Interviewer: The target is a bacterial UPF0033 domain-containing protein: MNGIKPDKVQESVGQACPMPIVHMAKNMRTMSAGQVLEIKADDEGAHADIRSWCEQTGNEFLGEEDAGEYFRYFVRRKA

The starting nanobody, numbered sequentially, is: QVQLVESGGGVVQAGGSLRLSCAASGSISGSNIMAWYRQAPGNVRRLVAAIFSNGRVINYEDSVRGRFTISRDNAENTVSLQMNSLKPEDTAIYYCNVYDLDDDSEEVPISWGQGTQVTVSS

A model of the two together, with the target as the first chain:
Amino acid sequence: MNGIKPDKVQESVGQACPMPIVHMAKNMRTMSAGQVLEIKADDEGAHADIRSWCEQTGNEFLGEEDAGEYFRYFVRRKA
Amino acid sequence: QVQLVESGGGVVQAGGSLRLSCAASGSISGSNIMAWYRQAPGNVRRLVAAIFSNGRVINYEDSVRGRFTISRDNAENTVSLQMNSLKPEDTAIYYCNVYDLDDDSEEVPISWGQGTQVTVSS
């Protein structure tokens, strides 16, 4: 994600669904509105799971980026 | 301390249906994820489906998508799995689990019930 600097990085490579979502929810509780969380995950379901969580909670899905062996997901904590 | 009791398993012929139920008792936060897993002989326990406390489905395993439906009843603290068009490869012990999203601990405690056996004969 060009020009996006995450405020926190979540290491979820090797975590199967729903663990990346569980950890994302916990991280968001510690973050301020407008801050960006980067999530690194290789679970095949993470593409859908992270988007679904954002839609449900009102947090903003900014995008994803293929890093080869895993994907980088960027989410902004809602106001 | 959450106790989980799975039920509804049995023996069914291919193409048949079963409805699994899991009753959760004890203290459960308002924000949680309930999930169904299965473990076939010789394999690791794998996620089948997961659902948020507000009833929104998180995901289904690709092999069950369109055949299985996860649902929950928050008044009864119950998660269910409707399994249609069953196949022999669905044979497994099915487990439910609960993840508390309001818990501040870094580690998420995982509680497993005894499971319920599903056997699909051809």

Designer: Every structure and binding verdict here is computed rather than measured.

Interviewer: Is changing the binder's Ile33 to Leu, Phe52 to Ser, Tyr99 to Thr and Asp103 to Tyr deleterious?

Designer: Yes, it is predicted to be. No reliable pose emerges. In the parent, the best design so far, Phe52 rests against target Ile21, Trp53 and Gln56, and Tyr99 against target Pro18, Met19 and Val22. Small polar replacements probably cover these largely hydrophobic patches poorly.

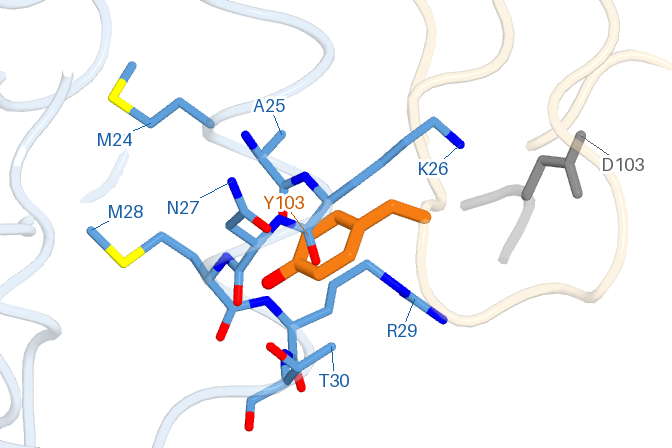
Asp103 (gray) to Tyr (orange), overlaid on the parent's pose near target Lys26 and Arg29 (blue). Here and below, any dashes link polar atoms that lie close in one sampled model; the text goes by what most predictions agree on, which may be fewer bonds.

Interviewer: True or false: Phe52 to Thr, Asn54 to His, Leu101 to Ile and Asp103 to Tyr would outperform the parent.

Designer: False, it is predicted to underperform. Its placement is uncertain. Losing the Phe52 ring may matter, as may disturbing Asn54's hydrogen bond to target Gln56.

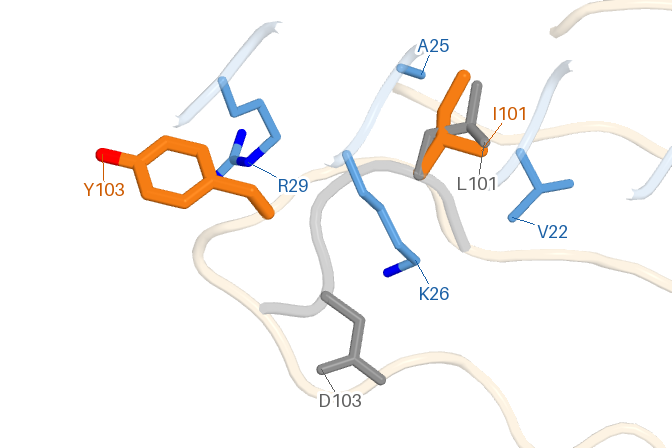
Leu101 to Ile and Asp103 to Tyr, overlaid on the parent's pose near target Ala25 and Lys26.

Interviewer: Evaluate Ile33 to Val, Asn59 to Asp, Tyr99 to Ala and Asp100 to Asn.

Designer: It is expected to underperform, and finds no dependable pose. Binder Asn59 hydrogen-bonds to target Asp49, which could repel an aspartate, and the two residues covering target Pro18 both shrink.

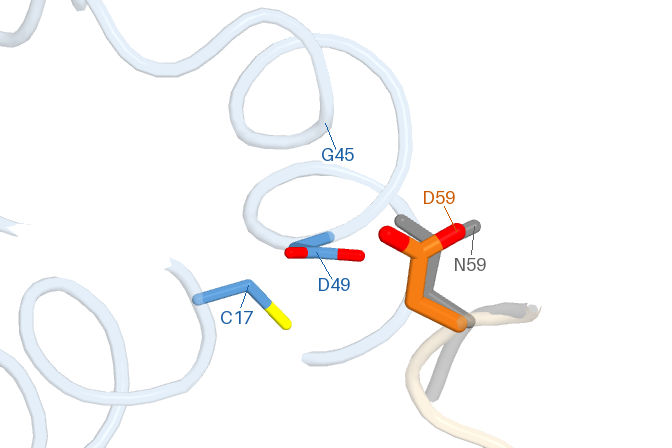
Asn59 to Asp, overlaid on the parent's pose near target Cys17 and Asp49.

Interviewer: Could Tyr99 to Asp, Asp100 to Glu, Leu101 to Ile and Asp103 to Ser tighten the hold?

Designer: No, a looser hold is predicted. Without a trustworthy pose I can only infer why: a charge replacing the Tyr99 ring would suit target Pro18, Met19 and Val22 poorly.

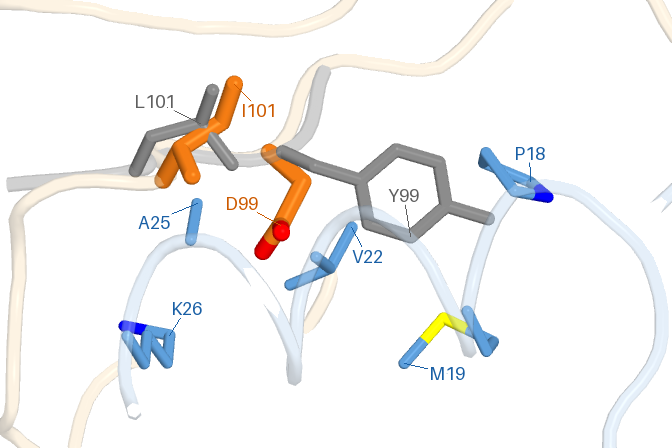
Tyr99 to Asp and Leu101 to Ile, overlaid on the parent's pose near target Pro18 and Val22.

Interviewer: My colleague thinks Ser105 to Asp with Val108 to Ile binds more poorly. Is that so?

Designer: No, predicted binding is comparable, so the parent stays. In CDR3, Asp105 gains a backbone hydrogen bond to target Lys26, and Ile108 trades target Met19 for His23. Binder Asn59 loses its bond to target Asp49, perhaps cancelling any gain.

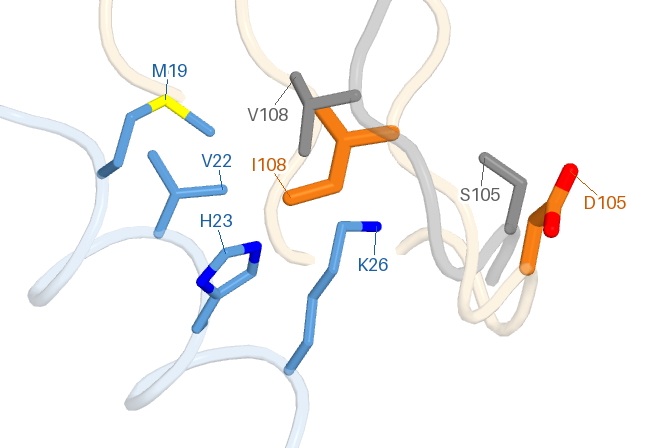
Val108 to Ile and Ser105 to Asp, with target Val22, His23 and Lys26.

Interviewer: Might Asn54 to Ser with Leu101 to Gln bind more poorly?

Designer: Yes, poorer binding is expected. The pose is unresolved. Serine may fall short of target Gln56, and glutamine puts a polar group where leucine meets target Val22 and Ala25.

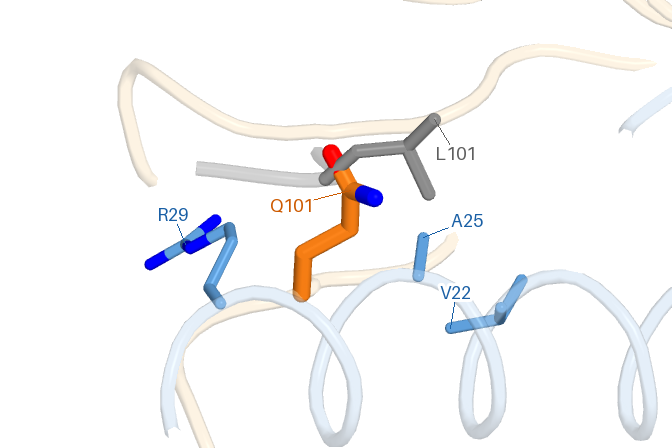
Leu101 to Gln, with target Val22, Ala25 and Arg29.

Interviewer: Is Val57 to Phe with Val108 to Ile deleterious?

Designer: No, it is predicted to be neutral, and neither change is kept. Position 57 only grazes the target with either side chain, while Ile108 keeps target Met19 and Val22 and exchanges Lys26 for His23.

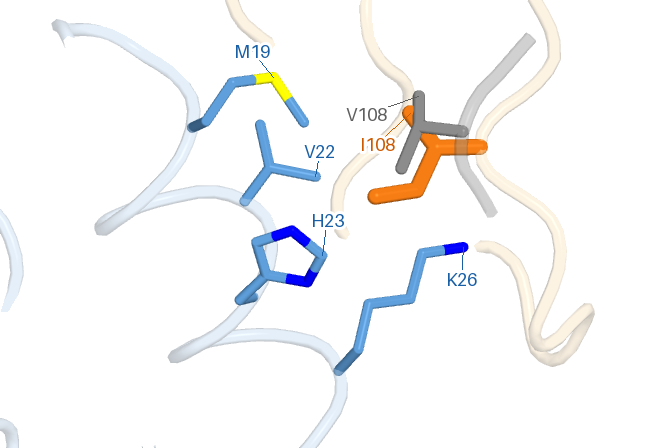
Val108 to Ile, with target Met19, Val22 and His23.

Interviewer: True or false: Ser31 to Ile, Ile58 to Met, Asp103 to Ser and Glu107 to Pro would outperform the parent.

Designer: True, by a large predicted margin, and this becomes the parent. The pose shifts. In CDR1, Ile31 lies against target Gln56 and Thr57, where serine had no lasting contact. In CDR2, Met58 keeps target Asp49 and adds Cys17 and Pro18. Pro107 meets target Arg29.

Asp103 had a backbone hydrogen bond to target Lys26; Ser103 instead sits against target Trp53 and hydrogen-bonds to target Asn59 and Arg77. Broader packing and a compact polar residue plausibly help, but no single change can take the credit.

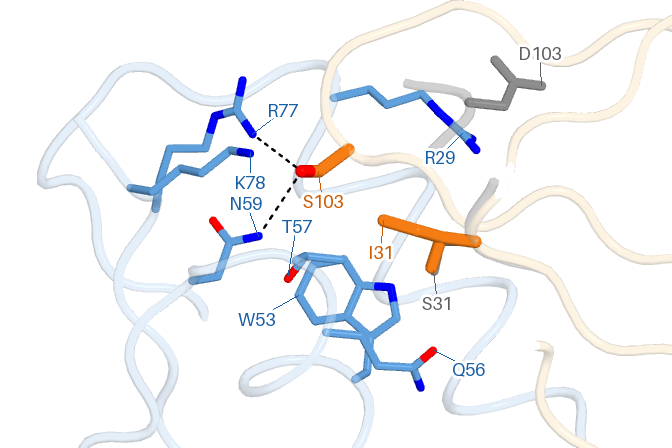
Asp103 to Ser and Ser31 to Ile near target Trp53, Gln56 and Arg77, with the old binder overlaid on the new pose.

Interviewer: Evaluate Ile31 to Leu, Asn54 to Asp, Met58 to Ile and Pro107 to Glu.

Designer: It is predicted to underperform badly. Position 31 loses target Gln56, position 58 loses target Pro18, and position 107 leaves target Arg29. The packing losses may add up.

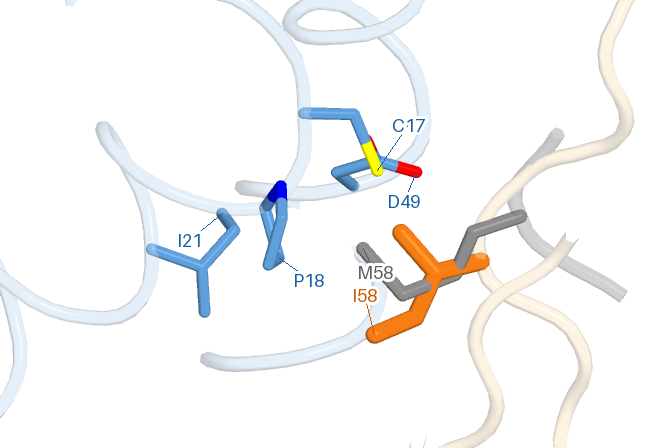
Met58 to Ile, with target Cys17, Pro18 and Asp49.

Interviewer: Could Ala50 to Ser with Phe52 to Tyr give a tighter hold?

Designer: No, the modelled hold is looser. Tyr52 adds a hydrogen bond to target Gln56, and position 50 still only brushes target Cys17. However, binder Asn54 and Leu47 lose their packing against those respective residues, which may outweigh the new bond.

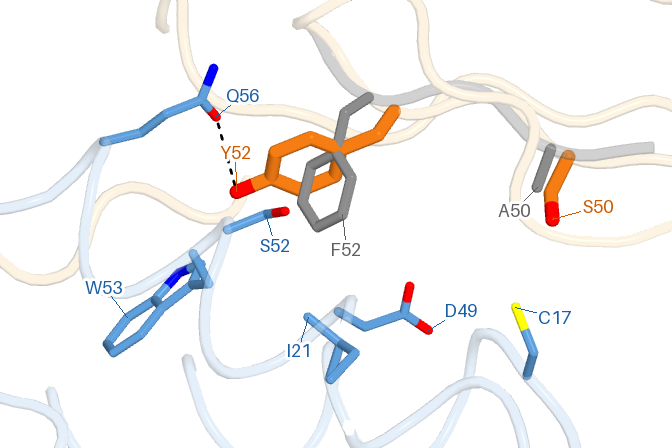
Phe52 to Tyr and Ala50 to Ser, with target Cys17, Trp53 and Gln56.

Interviewer: My colleague expects Ile31 to Leu with Asp104 to Tyr to weaken binding. Do you agree?

Designer: Yes, the prediction supports your colleague. Leu31 keeps target Gln56 and Thr57, but neutral Tyr104 forfeits the salt bridges to target Arg77 and Lys78, a likely cost.

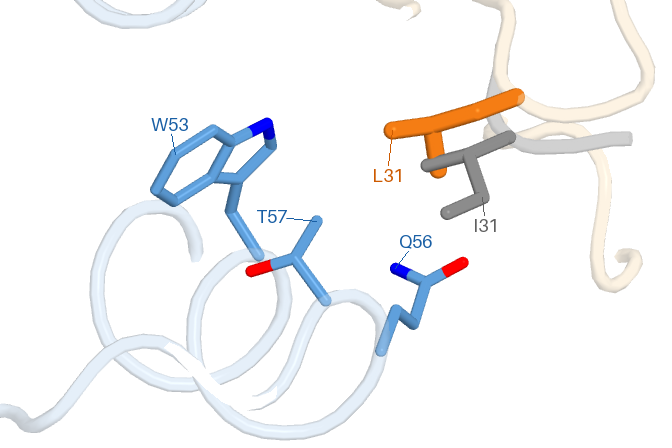
Ile31 to Leu, with target Trp53, Gln56 and Thr57.

Interviewer: Might Ala50 to Trp with Tyr99 to Phe bind more poorly?

Designer: Yes, far poorer binding is expected. No convincing pose remains. Tryptophan may overcrowd the space beside target Cys17, though this step cannot separate that from losing Tyr99's hydroxyl.

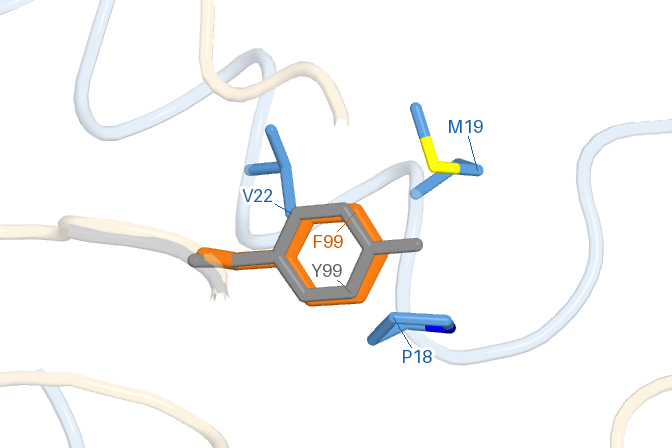
Tyr99 to Phe, overlaid on the parent's pose near target Pro18, Met19 and Val22.

Interviewer: Is Ile31 to Asp with Met58 to Ile deleterious?

Designer: Yes, strongly so in the prediction. The binder shifts: Asp31 leaves target Gln56 and Thr57 for a salt bridge with Arg29, and Ile58 moves from target Cys17, Pro18 and Asp49 to Ile21 and Ser52. The new charge pair apparently cannot repay the lost packing.

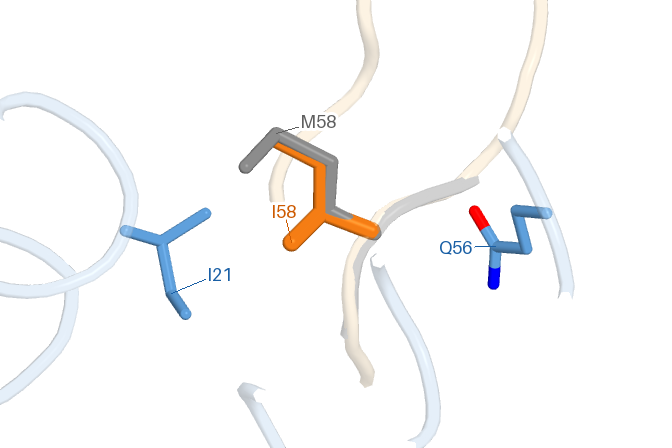
Met58 to Ile near target Ile21 and Gln56, with the old binder overlaid on the new pose.

Interviewer: True or false: Pro107 to Glu with Ile110 to Thr would outperform the parent.

Designer: True, it is predicted to, and both changes carry forward. Glu107 rests against target Arg29 as proline did, and adds salt bridges to target Lys26 and Arg29. Position 110 has no lasting contact either way, so glutamate seems the likelier contributor. It missed those bridges when positions 31, 54 and 58 changed with it, suggesting that context matters.

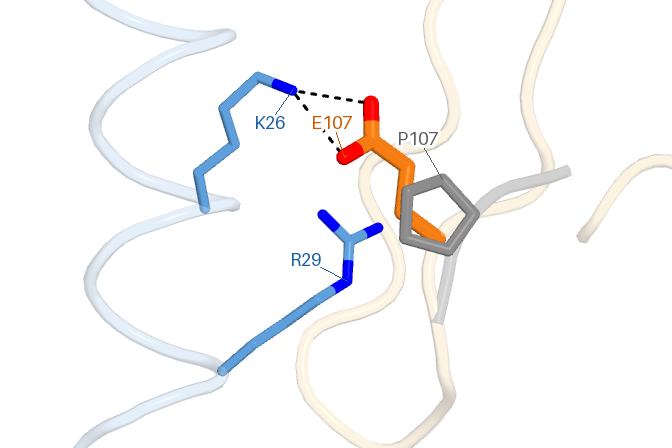
Pro107 to Glu, with target Lys26 and Arg29.

Interviewer: Evaluate Asn54 to Lys with Ser105 to Glu.

Designer: It is expected to fall far below the parent. Lys54 still touches target Gln56, but positions 105 and 100 both lose backbone hydrogen bonds to target Arg29. That suggests CDR3 is less well seated.

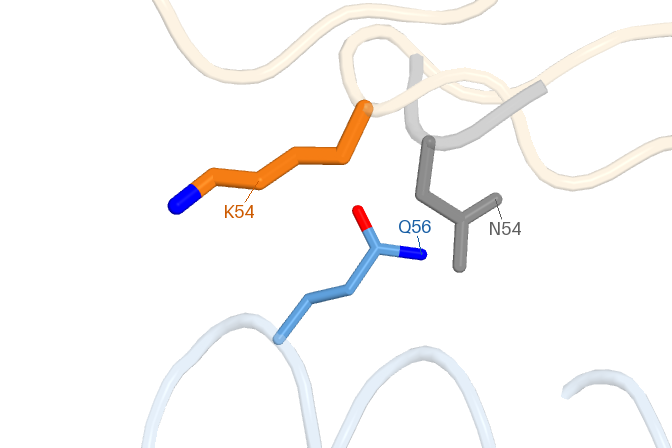
Asn54 to Lys, with target Gln56.

Interviewer: Could Met58 to Trp with Leu101 to Glu tighten the hold?

Designer: No, a much looser hold is predicted, with no credible pose. Tryptophan may be too bulky where flexible methionine fits. Leu101 nestles against target Ile21, Ala25 and Trp53, where burying a charge would probably be costly.

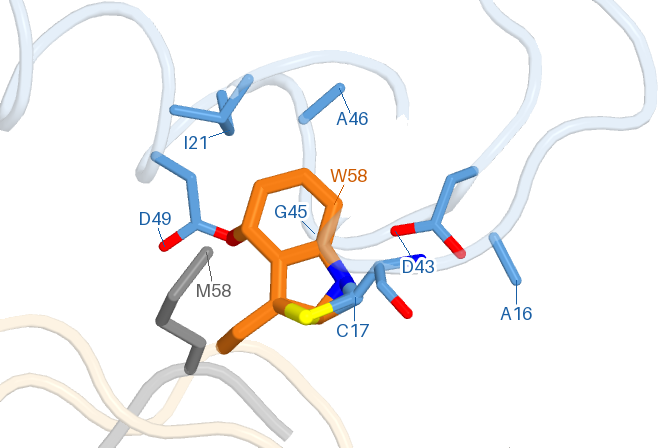
Met58 to Trp, with target Cys17, Ile21 and Asp49.

Interviewer: My colleague suspects Ile31 to Leu with Glu107 to Asp binds more poorly. What is your opinion?

Designer: Yes, predicted binding is far weaker. Leu31 keeps the same partners, but Asp107 loses the salt bridges to target Lys26 and Arg29, probably because it is one carbon shorter. Leucine may share the blame, since every variant carrying it at 31 fares worse.

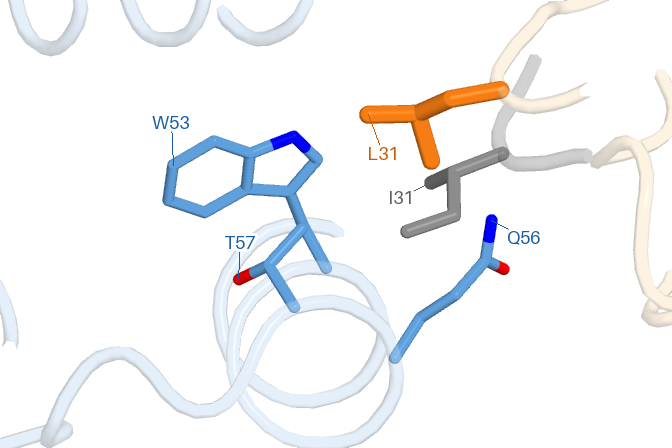
Ile31 to Leu, with target Gln56 and Thr57.

Interviewer: Might Phe52 to Val, Ser53 to His, Arg56 to Trp and Ser103 to Leu bind more poorly?

Designer: Yes, much poorer binding is expected. Val52 scarcely reaches the target, His53 loses the hydrogen bond to target Gln56, and Trp56 gives up the salt bridge to target Asp49. Leu103, lacking a hydroxyl, leaves target Asn59 and Arg77 for Arg29.

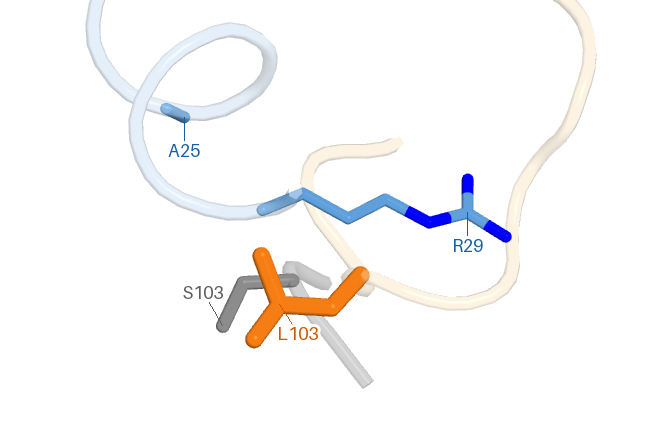
Ser103 to Leu near target Ala25 and Arg29, with the old binder overlaid on the new pose.

Interviewer: Is changing Ala50 to Leu, Phe52 to Leu, Asp100 to Gln and Ser103 to Tyr deleterious?

Designer: Yes, the predicted loss is large. Leu50 gains packing against target Cys17 and Pro18, and Tyr103 spreads over more surface. But Leu52 makes only glancing contact, Gln100 loses the salt bridge to target Arg29, and Tyr103 no longer hydrogen-bonds to target Arg77. Extra bulk apparently cannot compensate.

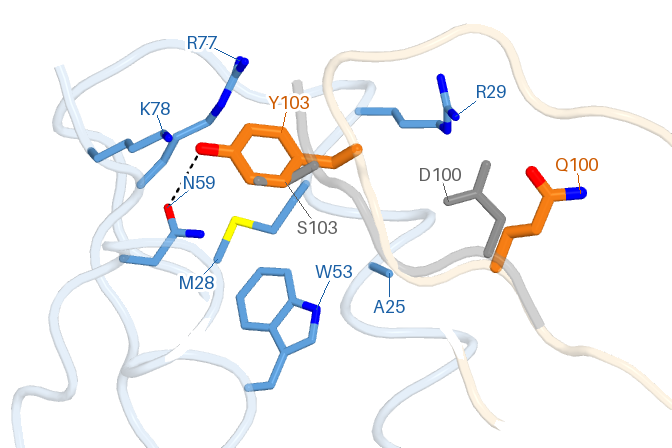
Ser103 to Tyr and Asp100 to Gln, with target Arg29, Trp53 and Arg77.

Interviewer: Which design is best overall?

Designer: The one carrying Ser31 to Ile, Ile58 to Met, Asp103 to Ser and Ile110 to Thr, with Glu107 restored. It is predicted to bind far better than the start: QVQLVESGGGVVQAGGSLRLSCAASGSISGINIMAWYRQAPGNVRRLVAAIFSNGRVMNYEDSVRGRFTISRDNAENTVSLQMNSLKPEDTAIYYCNVYDLDSDSEEVPTSWGQGTQVTVSS

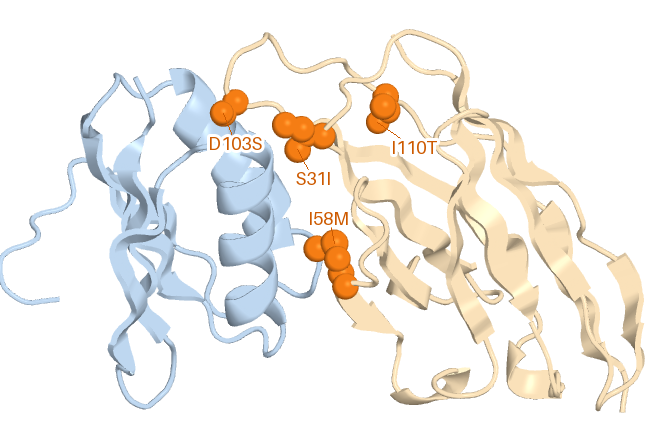
The final complex, with the target pale blue, the binder pale orange and the changed side chains as orange spheres.

Interviewer: What does this target want from a binder?

Designer: The changes come in groups, so individual preferences are inferred. The predictions favor nonpolar packing from binder Ile33, Leu47, Phe52, Met58, Tyr99 and Leu101 across target Cys17, Pro18, Ile21, Val22 and Trp53, plus Ile31 against target Gln56 and Thr57.

Around that core, they favor small hydrogen-bonding serines at binder positions 53 and 103, and matched charges with enough reach: Arg56 for target Asp49, Asp100 for target Arg29, Asp104 for target Arg77 and Lys78, and Glu107 for target Lys26 and Arg29.

They disfavor designs that remove the binder's rings at 52 or 99, make 101 polar, put tryptophan at 50 or 58, or trade salt bridges and hydrogen bonds for bulk.